# Editing a minibinder against CheW

The starting design is an 88-residue helical minibinder with no reliably predicted position on its target, the chemotaxis protein CheW from Clostridiaceae. Every structure here, and every gain, loss or tie in binding, is a computed estimate rather than a measurement.

Target sequence: MQVVVFTLGSEKFALETRIVHGIEKMMTITRVPTAPYYIKGLANLRGSIISVINLKSYLNMDNINEEDNIIIIELGEEKVGIMVDNVHEVVDISHDMIERVNDASSYIKGVINFQDSVVTLLEGEMLLEQ

Starting binder: MNAIVKIFKKLFRLIKNNASGELSKEEQEKIDVELLMDLLEYFKEANLSDKEILEVLKQLHKAAKNNGLESLAERLQSLIDYYEKKFQ

The predicted pose of the binder on its target:
Amino acid sequence: MQVVVFTLGSEKFALETRIVHGIEKMMTITRVPTAPYYIKGLANLRGSIISVINLKSYLNMDNINEEDNIIIIELGEEKVGIMVDNVHEVVDISHDMIERVNDASSYIKGVINFQDSVVTLLEGEMLLEQ
Amino acid sequence: MNAIVKIFKKLFRLIKNNASGELSKEEQEKIDVELLMDLLEYFKEANLSDKEILEVLKQLHKAAKNNGLESLAERLQSLIDYYEKKFQ
């Protein structure tokens, strides 16, 4: 399977490219009052209005780094932008490289141990299940 | 998708379509009414404070007025006036 590797602060995460529609630089986001706190707002992606979430906020992470990229994912028939600090690479992995984590949240698929880093693989379709 | 996010997305689509001239007055009126009904349903179902209701209405009104949606802006102003009196 193929994954995109990105950062939130000092931690590395990944999403399956299967649900990734594109990777964008930061864009203008319009705030939506009374939306959940992790909803940054709405953006115009080449004529389509998409919702954008701050993934650090969704995961309740404390971090001061600026979010420089938006990963566009497809959830059902909707496109959603995921704000992340930086996107690093796209990597092919085998399923046996994924270690399951006991008692992990439903949006965590597992952990990938690379030689020099540990990457948390997210279950993108389970993000925003509330 | 969150109800208030859907309402604001509908507004931004109206702004885009108004700028392009794609909608007739009848189609725009229908979408205006749908947006307002969705908004009132959201107020009924969400546990919003008086300030939150007015904040939502004022943000929608500002966006509509700034983008030439005068009929929708007038309807939103009427709702603002109603809720300001109700909350006194």

All edits are to the binder. Each variant is compared with the reference, the best design so far, and its edits are kept only if it does better.

## 1. K9N/E52L

Binder Lys9 lies in helix 1 and Glu52 in helix 3, neither with dependable contacts yet. What impact does K9N/E52L have on predicted binding strength?

Predicted strength decreases. Two charges give way to a short amide and a hydrophobic side chain, but the binder still has no settled pose, so contacts cannot explain the loss.

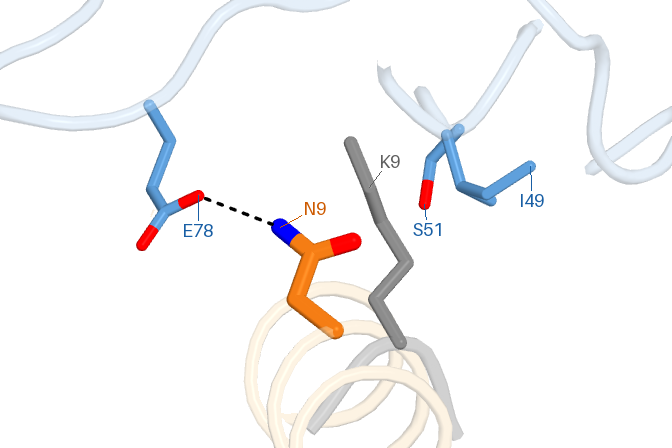
K9N near target Ile49, Ser51 and Glu78, with the old binder laid onto the new pose; close-ups show old side chains gray, new ones orange and target residues blue. In every panel, a dashed line is a polar contact in that particular model; some don't hold up in repeat predictions, and the text doesn't count them.

## 2. R13K/E52T

Binder Arg13, in helix 1, and Glu52 have no established partners. What does R13K/E52T do to predicted affinity?

It reduces it. Lysine keeps the positive charge and threonine removes a negative one, but the placement remains too uncertain to suggest a cause.

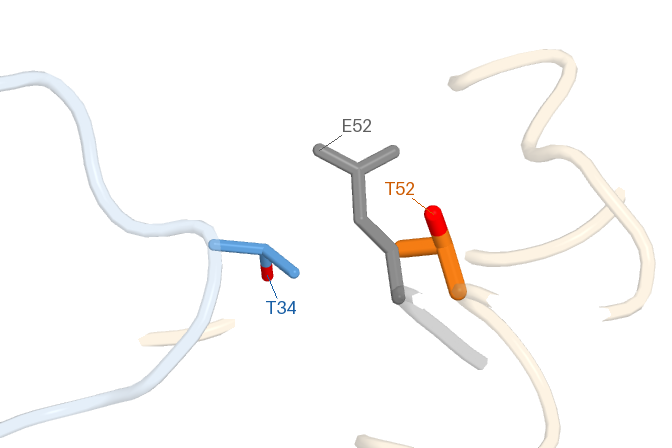
E52T beside target Thr34.

## 3. M37Q/Q59T

Binder Met37 sits in helix 2 and Gln59 in helix 3, again without reliable contacts. Is the M37Q/Q59T variant expected to hold the target as well as the reference?

Yes, and even better, so it becomes the reference. A definite pose emerges, with binder Thr59 against target Pro33 and Gln37 making no lasting contact. Threonine's methyl group may suit the nonpolar proline ring, though the two edits share the credit.

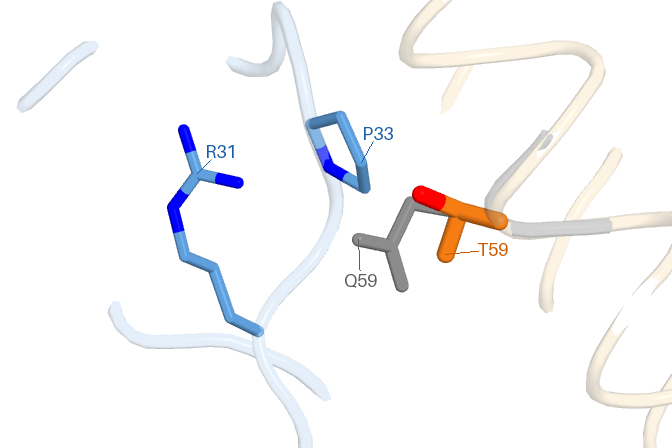
Q59T with target Arg31 and Pro33.

## 4. F12W/E55L

In helix 1, binder Phe12 rests on target Thr30, Leu42 and Ile49. In helix 3, Glu55 forms a salt bridge with target Arg31 and lies against Pro33. Is F12W/E55L predicted to bind more strongly or more weakly than the reference?

Much more weakly, and the pose becomes uncertain. Tryptophan may be too bulky for this patch, and leucine cannot pair with arginine's charge; either could be responsible.

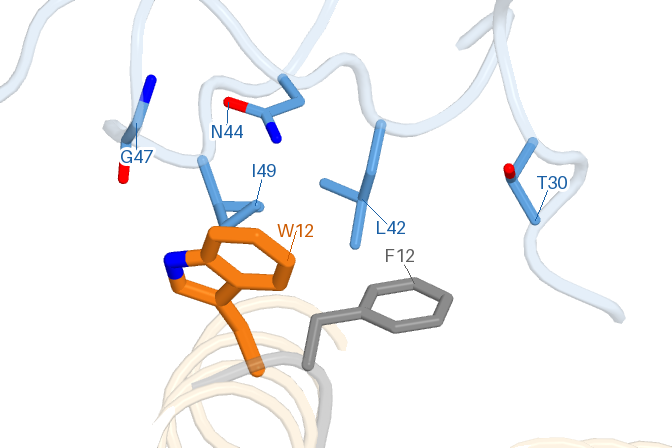
F12W laid onto the earlier pose, near target Thr30, Leu42 and Ile49.

## 5. K9R/L48Y

Binder Lys9 lies along target Leu42, Ile49 and Ile50 and makes a salt bridge with Glu78. Binder Leu48, in a loop, touches target Thr34. Does K9R/L48Y make the modelled binder stick better?

No, predicted binding is far worse, with no dependable placement. Arginine preserves the charge, so perhaps its broad tip fits poorly, or tyrosine crowds the binder's loop.

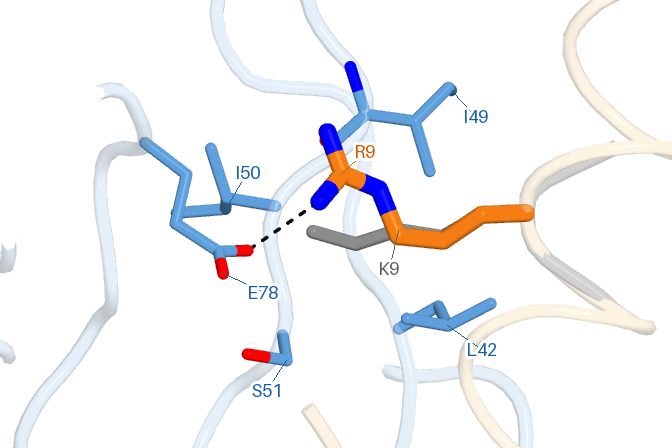
K9R among target Leu42, Ile49, Ile50 and Glu78.

## 6. F8H/K16T

Two helix 1 residues change: Phe8 covers target Val32 and Pro33, and Lys16 hydrogen-bonds to the backbone of target Gly47. Does F8H/K16T affect binding?

It seems to: predicted binding weakens sharply, and the pose is no longer clear. Histidine puts a smaller, polar ring on a hydrophobic surface, a plausible cost, while threonine probably cannot reach as far as lysine.

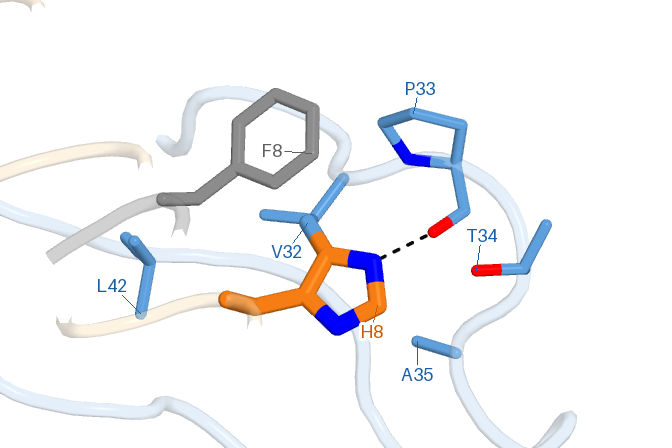
F8H beside target Val32 and Pro33.

## 7. R13Q/K16D

Binder Arg13 has no consistent partner, while Lys16 bonds to the target's Gly47 backbone. How does R13Q/K16D change computed binding strength?

Computed strength increases, and both edits enter the reference. Binder Asp16 hydrogen-bonds to target Asn44, Gln13 grazes target Gly47 and Ile49, and binder Lys9 leaves target Ile50. A short carboxylate is a good acceptor for asparagine's amide, which may help, as may shedding two positive charges.

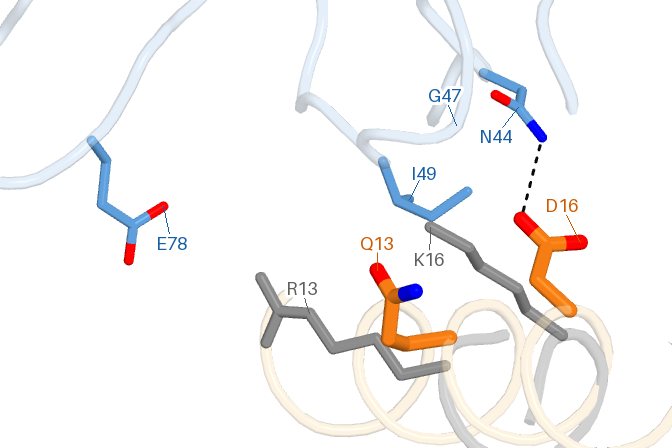
K16D and R13Q with target Asn44, Gly47 and Ile49.

## 8. I4F/D16F

Binder Ile4, early in helix 1, nestles against target Val32 and Ala35, and Asp16 bonds to target Asn44. What happens to predicted affinity with I4F/D16F?

It falls steeply, and no trustworthy pose remains. A ring may overfill the space at position 4, and phenylalanine at 16 has no side-chain group to replace aspartate's hydrogen bond.

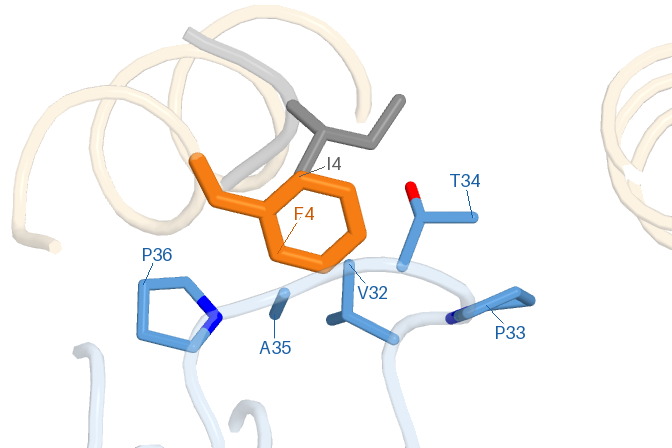
I4F laid onto the earlier pose, near target Val32 and Ala35.

## 9. V5L/Y42H

Binder Val5, in helix 1, only skims target Val32, Ala35, Ile39, Leu42 and Ser51. Binder Tyr42, in helix 2, hydrogen-bonds to target Thr34. Is V5L/Y42H predicted to hold on as well as before?

Yes, about as well, so the reference stays. Leu5 presses on target Val32 and Ile39, while His42 has no persistent contact. Binder Lys9 regains target Ile50 and bonds to Ser51. Gains may offset the lost bond, or neither edit may matter much.

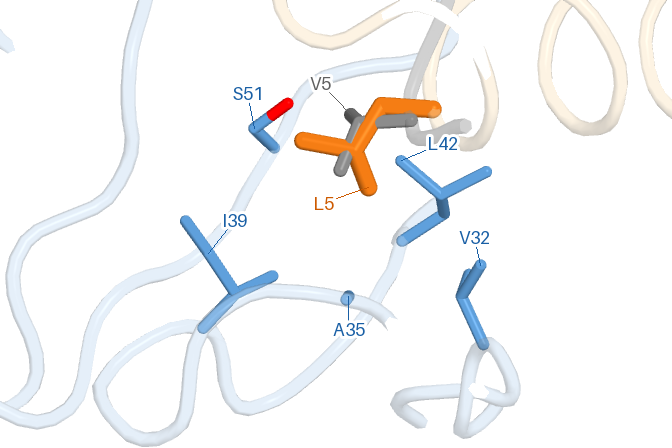
V5L among target Val32, Ala35, Ile39, Leu42 and Ser51.

## 10. I4L/V56Y

Binder Ile4 meets target Val32 and Ala35, while Val56, in helix 3, sits against target Pro33 and Thr34. Is I4L/V56Y a stronger or weaker binder in the prediction?

Far weaker, with its position on CheW unresolved. Tyrosine may be too large to lie against this target loop, although leucine's different branching could also spoil the fit.

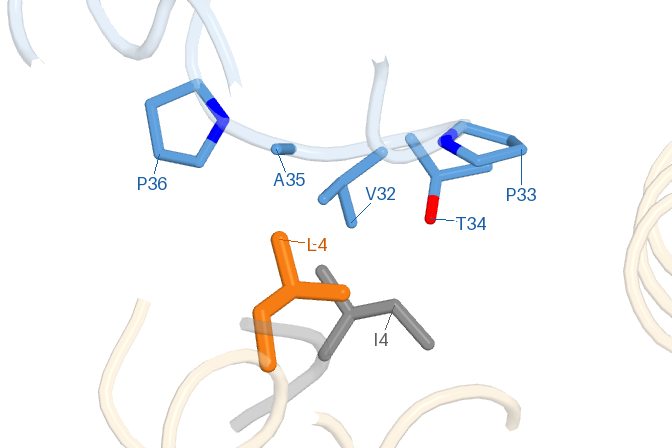
I4L laid onto the earlier pose, beside the target loop from Val32 to Pro36.

## 11. I4N/Y42F

Binder Ile4 offers a nonpolar surface to target Val32 and Ala35, and Tyr42 bonds to target Thr34. Should we expect I4N/Y42F to stick better?

No, modelled binding is worse. Asn4 hydrogen-bonds to target Thr34 and the Pro33 backbone, while Phe42 only brushes Thr34. Binder Gln13 gains packing on target Ile49 and bonds to the Gly47 and Ile49 backbones. The new bonds apparently do not repay what is lost. Variant 9 tolerates losing the tyrosine's bond, which casts more suspicion on the missing hydrophobic contact at position 4.

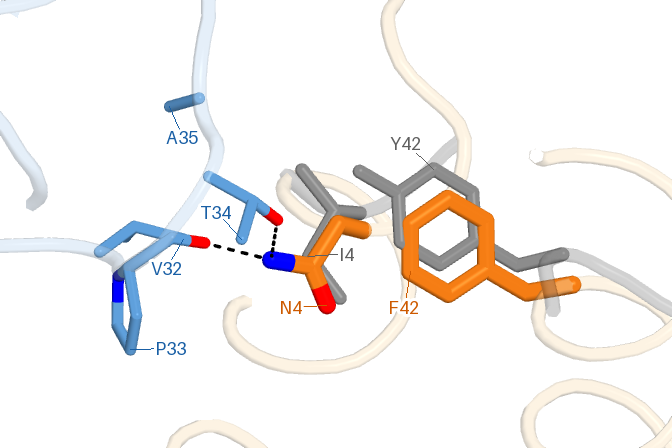
I4N and Y42F with target Val32, Pro33, Thr34 and Ala35.

## 12. A63V

Binder Ala63, in helix 3, makes no regular contact with CheW. Does A63V affect binding?

It seems to: predicted binding weakens. Val63 has no regular partner either, so contacts give no explanation. Valine is bulkier and less favorable in helices than alanine, and may disturb the binder's own fold.

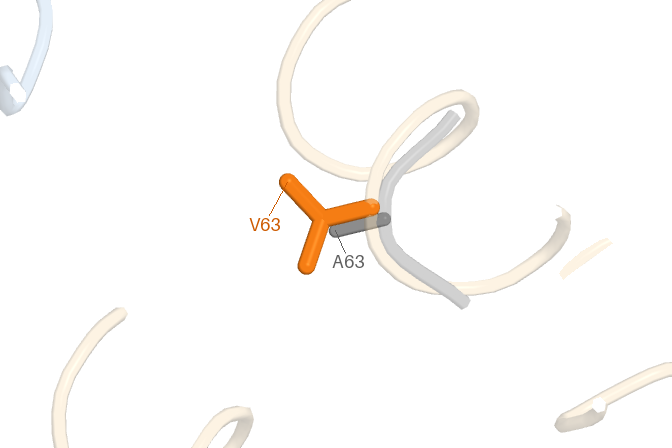
A63V, with no target residue close enough to draw.

## 13. I4V/E55D

Binder Ile4 touches target Val32 and Ala35, and Glu55 pairs with target Arg31 while resting on Pro33. What is the impact of I4V/E55D on predicted binding strength?

Predicted strength increases, making this the reference. Val4 and Asp55 keep the same partners, and binder Gln13 now leans on target Ile49. Each edit removes one carbon while preserving the chemistry, which may let the helices sit more snugly against CheW.

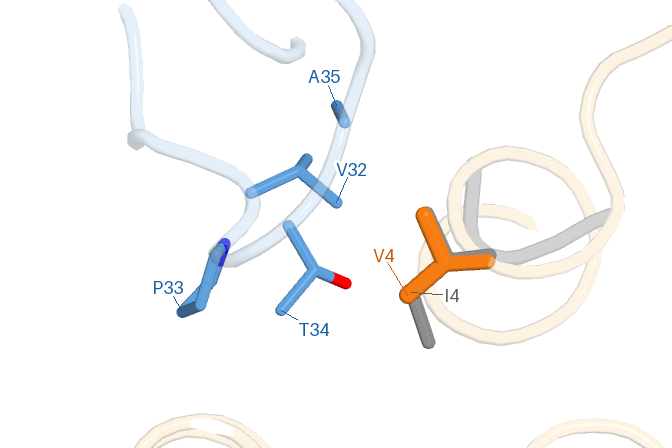
I4V beside target Val32 and Ala35.

## 14. F8L/K9M

Binder Phe8 lies over target Val32 and Pro33, while Lys9 contacts target Ile49 and pairs with Glu78. What does F8L/K9M do to expected affinity?

It reduces it greatly, leaving the pose in doubt. Both replacements are hydrophobic, but leucine lacks the flat ring and methionine lacks the charge. Either feature could be what is missed.

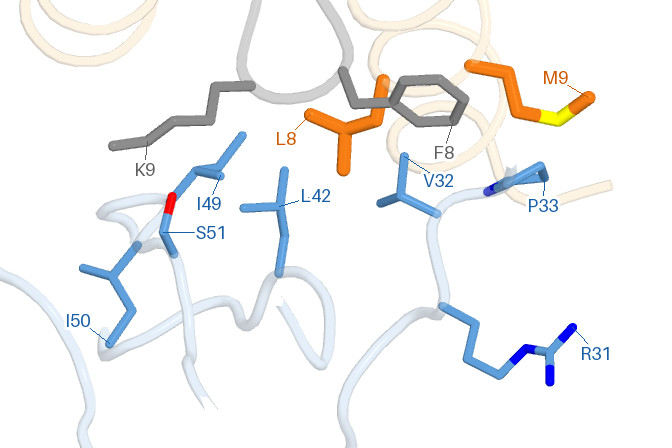
F8L and K9M near target Val32, Pro33, Leu42 and Ile49.

## 15. M1N/V5N

Binder Met1, at the chain's start, touches target Glu78, and Val5 lightly contacts a mostly nonpolar patch including target Val32, Ile39 and Leu42. Does the modelled M1N/V5N variant hold on as well as before?

No, it is predicted to hold far less well and has no clear placement. An amide at position 5 may give up water without finding good partners, though the loss of methionine could contribute.

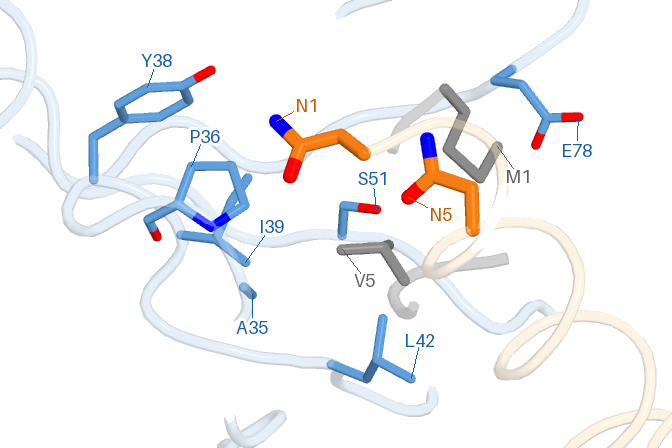
V5N and M1N laid onto the earlier pose, near target Ile39, Leu42, Ser51 and Glu78.

## 16. V5L

Binder Val5, with its light touch on that patch, now changes alone. Is V5L predicted to be stronger or weaker than the reference?

Neither: it is about on par and is not kept. Leu5 settles against target Val32, Ala35 and Ile39. Binder Lys9 gains a bond to target Ser51, but both Lys9 and Gln13 lose their packing on target Ile49. The larger side chain seems to trade one set of contacts for another.

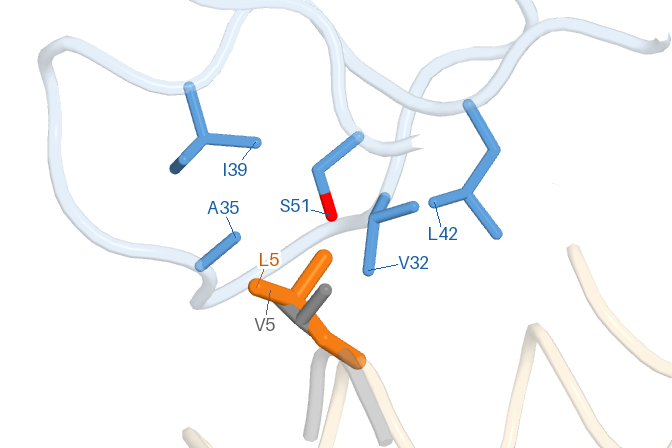
V5L with target Val32, Ala35 and Ile39.

## 17. K9F/D16P

Binder Lys9 contacts target Ile49 and Glu78, and Asp16 bonds to target Asn44. Does K9F/D16P improve predicted binding?

No, it makes it worse. Phe9 still rests on target Ile49 but cannot form the salt bridge, Pro16 has no stable partner, and binder Gln13 slips off Ile49. Losing two polar links is a likely cause, and proline may also distort helix 1.

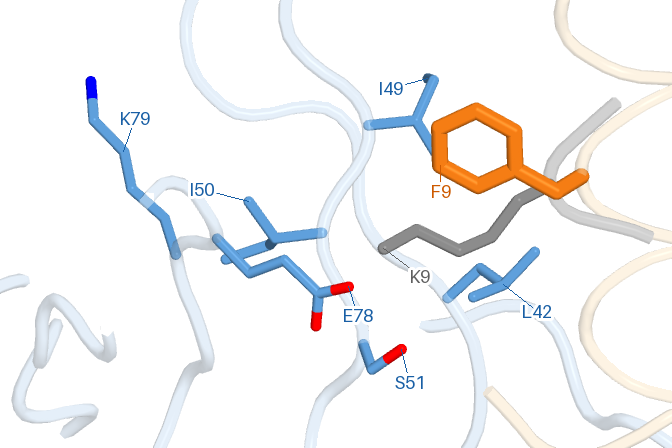
K9F among target Leu42, Ile49, Ser51 and Glu78.

## 18. F12L

Binder Phe12 occupies the patch formed by target Thr30, Leu42 and Ile49. Does F12L affect how the binder binds?

It seems to: predicted binding improves, and this variant becomes the reference. Leu12 keeps all three partners, and the gain belongs to this edit alone. A smaller aliphatic side chain probably fits more comfortably, consistent with the poor showing of the tryptophan-containing variant 4.

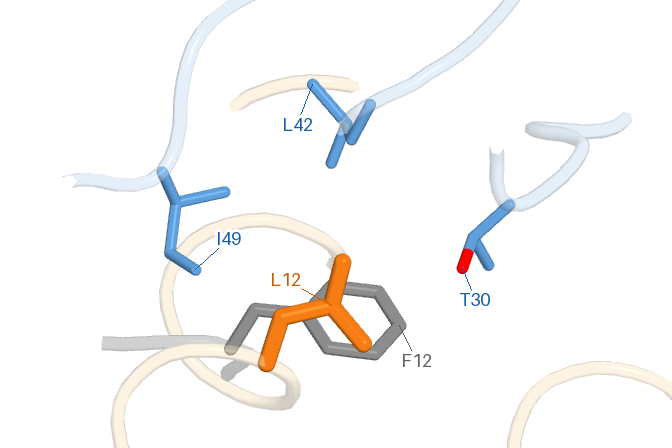
F12L with target Thr30, Leu42 and Ile49.

## 19. M1S/D55E

Binder Met1 makes only glancing contact with target Glu78, while Asp55 pairs with target Arg31 and touches Pro33. How does M1S/D55E change computed binding strength?

Computed strength decreases. Ser1 has no lasting contact, and Glu55 keeps target Pro33 but loses the salt bridge. Binder Thr59 also loses a hydrogen bond to target Arg31, although Gln13 gains one to the target's Gly47 backbone. Glutamate does form the bridge in earlier references, so aspartate may simply position Arg31 better here; M1S could also play a part.

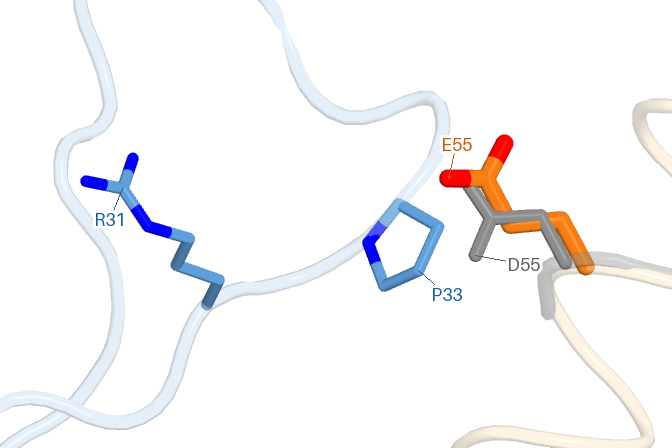
D55E beside target Arg31 and Pro33.

## The resulting design

The best design is variant 18, carrying I4V/F12L/R13Q/K16D/M37Q/E55D/Q59T. It is predicted to bind far better than the start, with a well-defined interface.

Final binder: MNAVVKIFKKLLQLIDNNASGELSKEEQEKIDVELLQDLLEYFKEANLSDKEILDVLKTLHKAAKNNGLESLAERLQSLIDYYEKKFQ

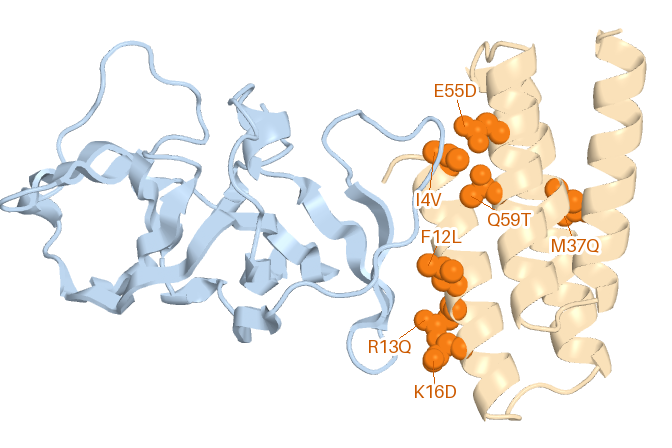
The whole final complex, with the target pale blue, the binder pale orange and side chains that differ from the start as orange spheres.

## What CheW asks of a binder

Along binder helix 1, the predictions favor closely fitted hydrophobic side chains: Val4 against target Val32 and Ala35, aromatic Phe8 over Val32 and Pro33, and Leu12 on Thr30, Leu42 and Ile49. Position 5 accepts valine or leucine. On the same helix, they favor Lys9 lying across target Leu42 and Ile49 to reach Glu78, Gln13 against Ile49, and Asp16 bonding to Asn44.

On helix 3, they favor compact residues facing the target's loop: Asp55 and Thr59 engage both Arg31 and Pro33, and Val56 meets Pro33 and Thr34. Binder Tyr42, Leu48 and Glu52 also contact target Thr34, though the tyrosine's bond appears dispensable, and binder Asn2 touches target Pro36.

The predictions discourage larger aromatics at binder positions 4, 12, 48 and 56, polar replacements at 4, 5 and 8, loss of Lys9 or the acids at 16 and 55, and valine at 63. Most of these warnings come from paired edits, so individual blame is uncertain. Overall, the modelled interface favors a good fit with its polar links intact over added bulk.